Student: A phenylalanine on a strand stands out in this site on the molybdopterin synthase sulfur carrier subunit from Loigolactobacillus.

The target sequence is: MFTVKLFAVLAEQVAQNEVQLPLKTPITAATVKQAMAKKFPQTTPVLTDCLVAVNQTFVTDESFQPEEVREVALIPPVSGG

The starting antibody Fv is: VH: QVQLQESGPGLVKPSETLSLTCTVSGFTDEDDAVHWVRQAPGKGLEWLGVIYVIGIHGYNTPFTSRLTISVDTSKNQFSLKLSSVTAADTAVYYCARQDGSDNFHWGQGTLVTVSS VL: EIVLTQSPDFQSVTPKEKVTITCRASQSVSNHLHWYQQKPDQSPKLLIKHATTLVSGIPSRFSGSGSGTDFTLTINSLEAEDAATYYCQQLHGLPFTFGQGTKLEIK

How does the antibody meet that ring?

Tutor: The structures and binding outcomes here all come from a predictive model, not from measurement. Numbering is sequential along each chain; antibody residues are marked VH or VL, and the rest are the target's. Your phenylalanine, F58, lies against VH Y52, VH I56 and VL L94. Around it, VH H57 pairs with the backbone of Q56 and F58, VH I54 meets F7, and VL F96 meets L51. Each mutant is compared with the template, the best design so far.

Student: What does VL G93V do in CDR-L3?

Tutor: It is predicted to weaken binding. The glycine only grazes L51, and with valine the complex cannot be modelled reliably. The loop may need glycine's small size or backbone freedom, but no trustworthy contacts confirm that.

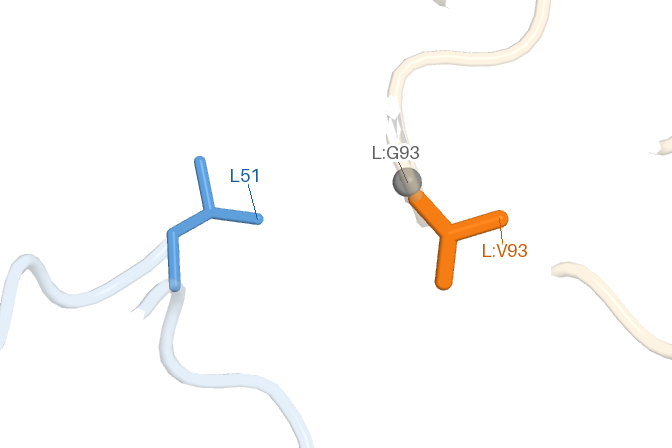
VL G93V beside target L51, with the old side chain gray, the new one orange and the target blue. The close-ups each come from a single predicted structure, whose polar contacts are dashed; the text counts only contacts that most of the models share.

Student: And VH G100M, in CDR-H3?

Tutor: That is a predicted loss. Glycine sits at the edge of V78. Methionine could in principle cover that valine, but the mutant has no dependable placement on the target.

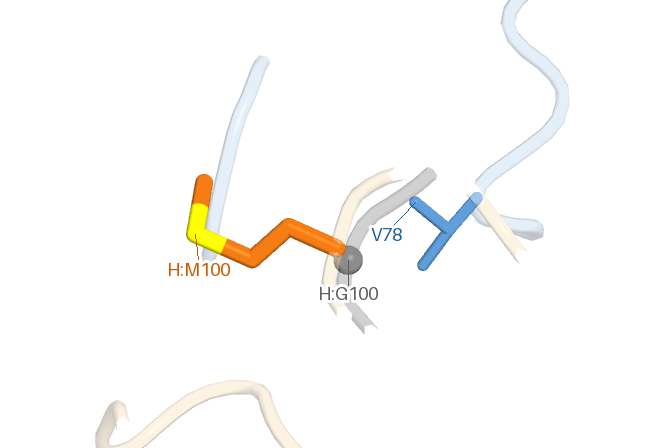
VH G100M with target V78.

Student: How about tryptophan there, VH G100W?

Tutor: The predicted loss is large. Glycine's faint contact with V78 again gives way to an uncertain structure. Since the bulkier replacement fares worse, I infer that this part of the loop has little room.

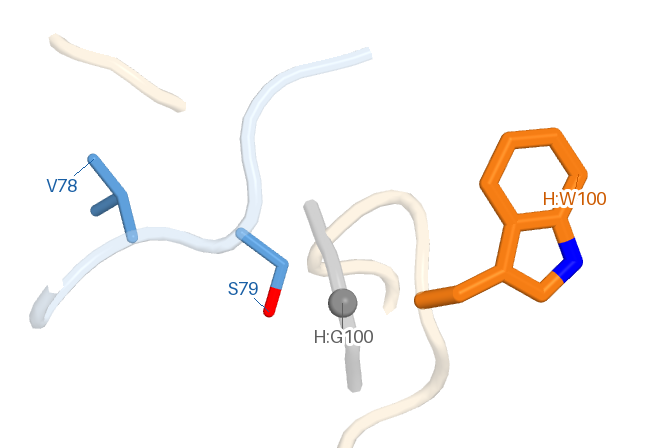
VH G100W with target V78 and S79.

Student: What happens with VL H92K in CDR-L3?

Tutor: It is predicted to strengthen binding, and becomes the template. Histidine hardly reaches D49 and L51, whereas lysine forms a salt bridge with D49, on a target helix. Its length and positive charge probably suit that carboxylate. Elsewhere, VH D102 comes to rest against V78.

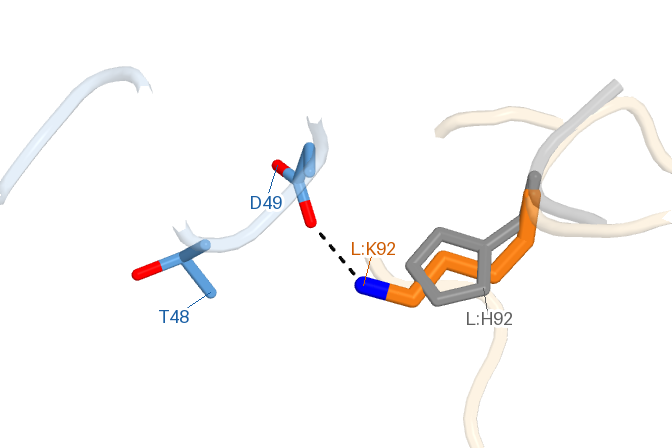
VL H92K with target T48 and D49.

Student: How does VH G58Y fare in CDR-H2?

Tutor: Binding is predicted to weaken sharply. This glycine just brushes the target's F58. Two aromatic rings can stack well if there is space, but the tyrosine mutant yields no reliable complex.

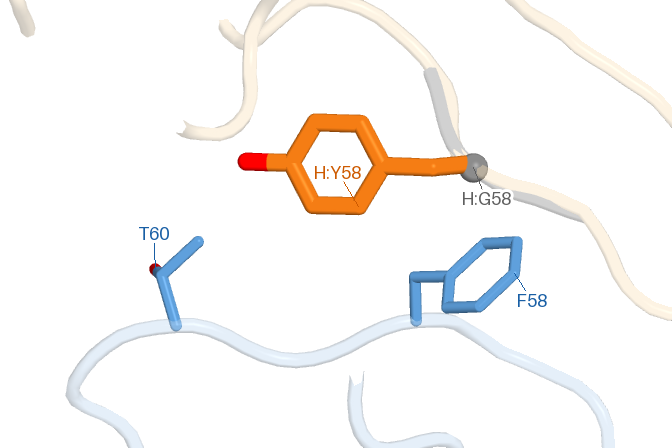
VH G58Y with target F58 and T60.

Student: What about VH S101W in CDR-H3?

Tutor: Predicted binding is about the same, so serine stays. Serine only skims V78, while tryptophan lies against L51, P77 and V78 and hydrogen bonds to the P77 backbone. However, VH D102 loses its contact with V78, which may offset the additions. A busier interface need not be a better one.

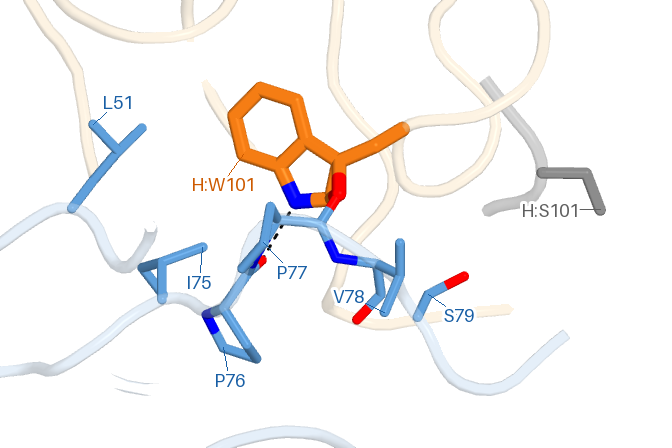
VH S101W, with the old binder laid onto the new pose, among target L51 and I75 through S79.

Student: What comes of VL H32D in CDR-L1?

Tutor: A large predicted loss. In the template, this histidine hydrogen bonds to D49 and rests against both D49 and P77. The mutant's arrangement is uncertain, but aspartate removes the ring and would put a negative charge beside D49, so repulsion is a plausible cause.

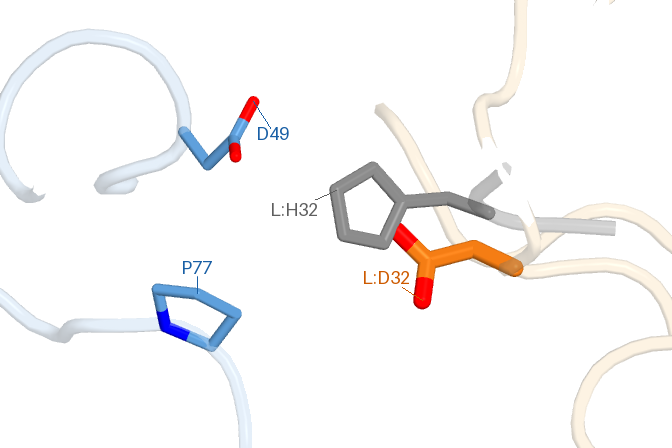
VL H32D with target D49 and P77.

Student: And VH I54T, in CDR-H2?

Tutor: There is little predicted change, and the template keeps isoleucine. Threonine preserves both the contact with F7 and the backbone hydrogen bond to Q56, while VH I56 trades I75 for F7. A smaller branched side chain seems able to do the same job.

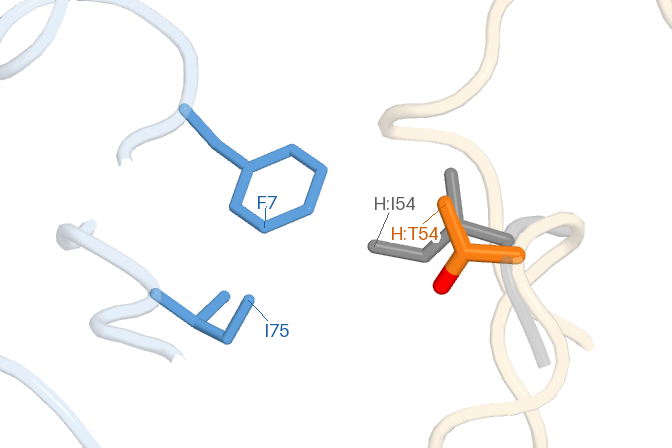
VH I54T with target F7 and I75.

Student: What does alanine do in that loop, as VH G58A?

Tutor: It is predicted to weaken binding greatly. Adding just a methyl group where glycine skirts the target's F58 leaves no credible docking. Tyrosine's bulk therefore seems not to be the whole explanation at this position.

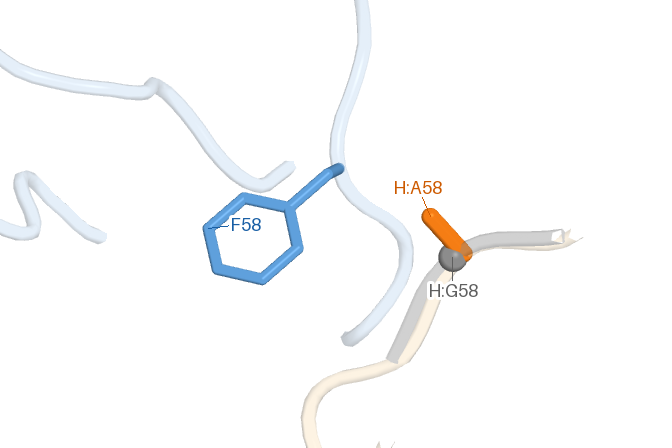
VH G58A with target F58.

Student: How does VL H50Q, in CDR-L2, compare?

Tutor: It is predicted to be roughly neutral and is not kept. Histidine lies against V78 and G80 in the target's tail and hydrogen bonds to the G80 backbone. Glutamine only grazes V78, S79 and G80, which suggests that the histidine's contacts contribute little.

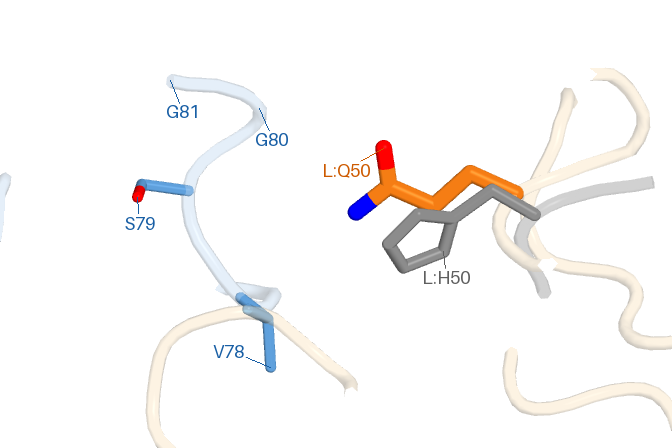
VL H50Q with target V78, S79, G80 and G81.

Student: And VH G58S?

Tutor: That gives a large predicted loss. Serine is small and polar, yet it too replaces glycine's light touch on the target's F58 with an unreliable model. With tyrosine, alanine and serine all faring alike, I infer that either no side chain fits or the backbone needs a shape that favors glycine.

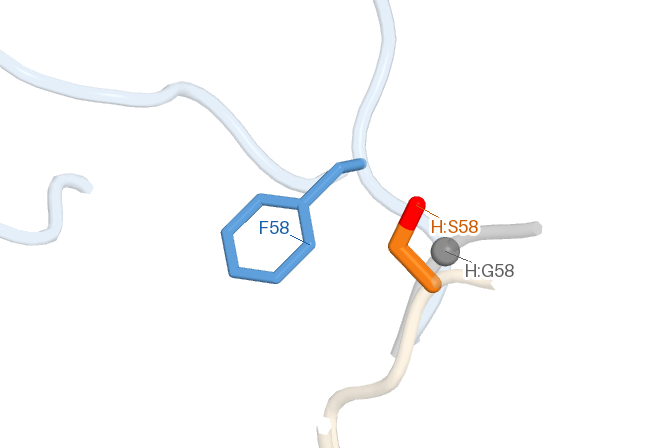
VH G58S with target F58.

Student: What about its neighbor, with VH H57L?

Tutor: Binding is predicted to weaken. Leucine keeps the backbone pairing with Q56 and F58, but lacks histidine's additional hydrogen bonds to T57 and the Q56 backbone. VH I54 also loses its backbone bond to Q56, so the loop may sit less well along the target strand.

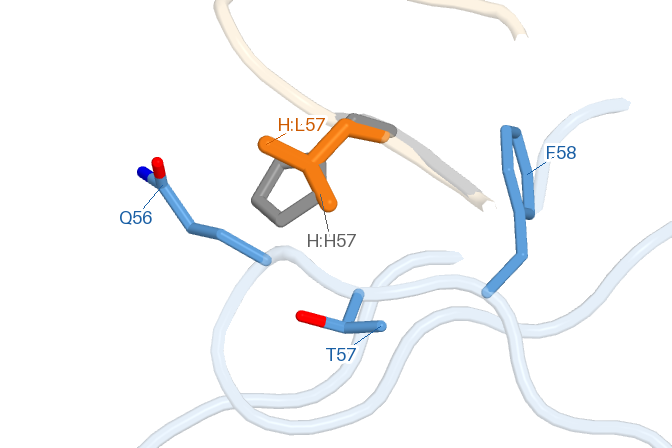
VH H57L with target Q56, T57 and F58.

Student: What is the effect of VH D102G in CDR-H3?

Tutor: A predicted gain, and it joins VL H92K in the template. Aspartate rests against V78, whereas glycine scarcely reaches it, so the contacts alone do not explain the result. Perhaps removing a charge beside a nonpolar side chain saves the cost of stripping away its water, or perhaps the loop relaxes.

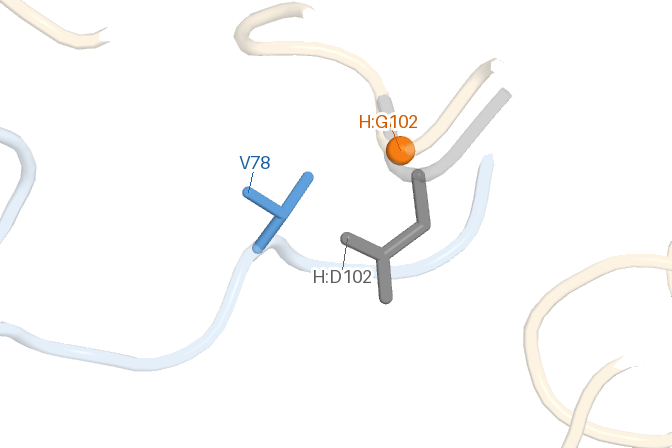
VH D102G with target V78.

Student: How does VL K92N turn out?

Tutor: It is predicted to weaken binding, so lysine remains. In this template, lysine makes the salt bridge with D49 and a hydrogen bond to the T48 backbone. Asparagine, shorter and neutral, makes only glancing contact with D49 and L51, much as histidine does. That supports the idea that reach and charge matter here.

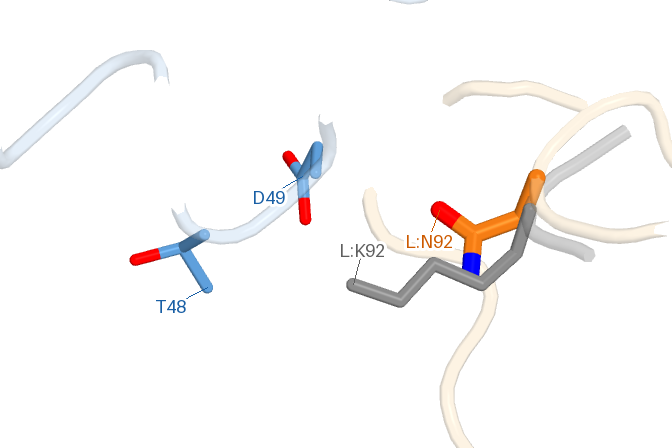
VL K92N with target T48 and D49.

Student: And VH H57K, back in CDR-H2?

Tutor: Predicted binding holds about level, and histidine stays. Like leucine, lysine keeps the backbone pairing and gives up the extra bonds to Q56 and T57, so losing those cannot by itself explain leucine's result. The difference may lie in lysine's polarity, or in the VH I54 backbone bond, which only the leucine mutant loses.

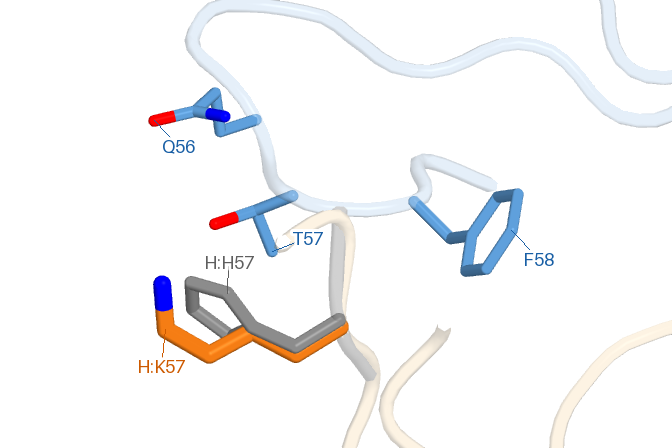
VH H57K with target Q56, T57 and F58.

Student: What does VH D31L do in CDR-H1?

Tutor: It is predicted to strengthen binding greatly, and is carried into the template. Aspartate lies at the fringe of F7 and A8, while leucine settles against F7, I75 and P76. VH E30 also gains contact with F7. Those target residues form a hydrophobic patch, which probably suits a nonpolar side chain far better than a carboxylate.

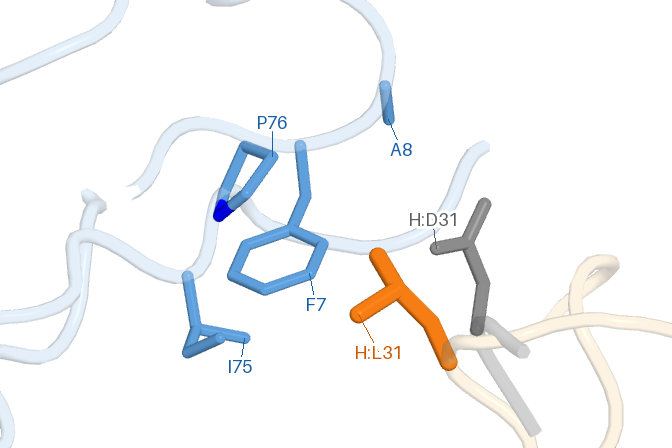
VH D31L with target F7, A8, I75 and P76.

Student: How about VL H50Y in CDR-L2?

Tutor: No real change is predicted, so the template stands. Histidine here rests on G80; tyrosine keeps that contact and adds a hydrogen bond to the V78 backbone. Together with glutamine, this suggests a tolerant position, perhaps because the glycine-rich tail is flexible.

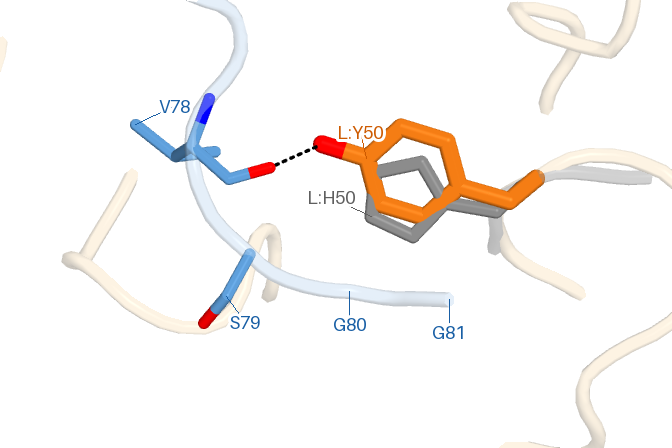
VL H50Y with target V78, S79, G80 and G81.

Student: Which design ranks highest overall?

Tutor: The one combining VL H92K, VH D102G and VH D31L, a large predicted gain over the start, with a confidently modelled interface.

Its sequence is: VH: QVQLQESGPGLVKPSETLSLTCTVSGFTDELDAVHWVRQAPGKGLEWLGVIYVIGIHGYNTPFTSRLTISVDTSKNQFSLKLSSVTAADTAVYYCARQDGSGNFHWGQGTLVTVSS VL: EIVLTQSPDFQSVTPKEKVTITCRASQSVSNHLHWYQQKPDQSPKLLIKHATTLVSGIPSRFSGSGSGTDFTLTINSLEAEDAATYYCQQLKGLPFTFGQGTKLEIK

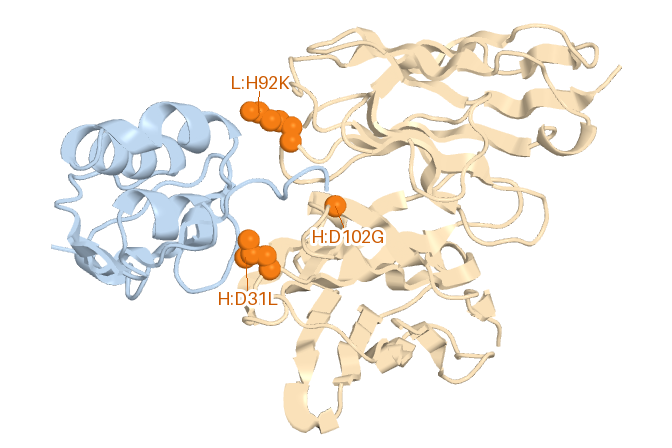
The whole final complex, with the target pale blue, the binder pale orange and the side chains that differ from the start as orange spheres.

Student: So what does this target want from a binder?

Tutor: The predictions favor nonpolar cover for its hydrophobic surface, most clearly leucine at VH 31 against F7, I75 and P76. VH V50, VH Y52, VH I56 and VL L94 surround F58, and VL L94 and VL F96 cover L51, although no mutant tests those positions.

At D49, they favor a long, positive side chain at VL 92 and histidine at VL 32. Along the strand from Q56 to F58, they favor backbone pairing through VH 57, with histidine or lysine there. VH 54, VH 101 and VL 50 accept the alternatives tried, without a predicted gain.

They argue against aspartate at VH 31, VH 102 or VL 32, against leucine at VH 57, and against asparagine at VL 92. They also favor keeping glycine at VH 58, VH 100 and VL 93: each makes very little contact with the target, yet every replacement tried is a predicted loss.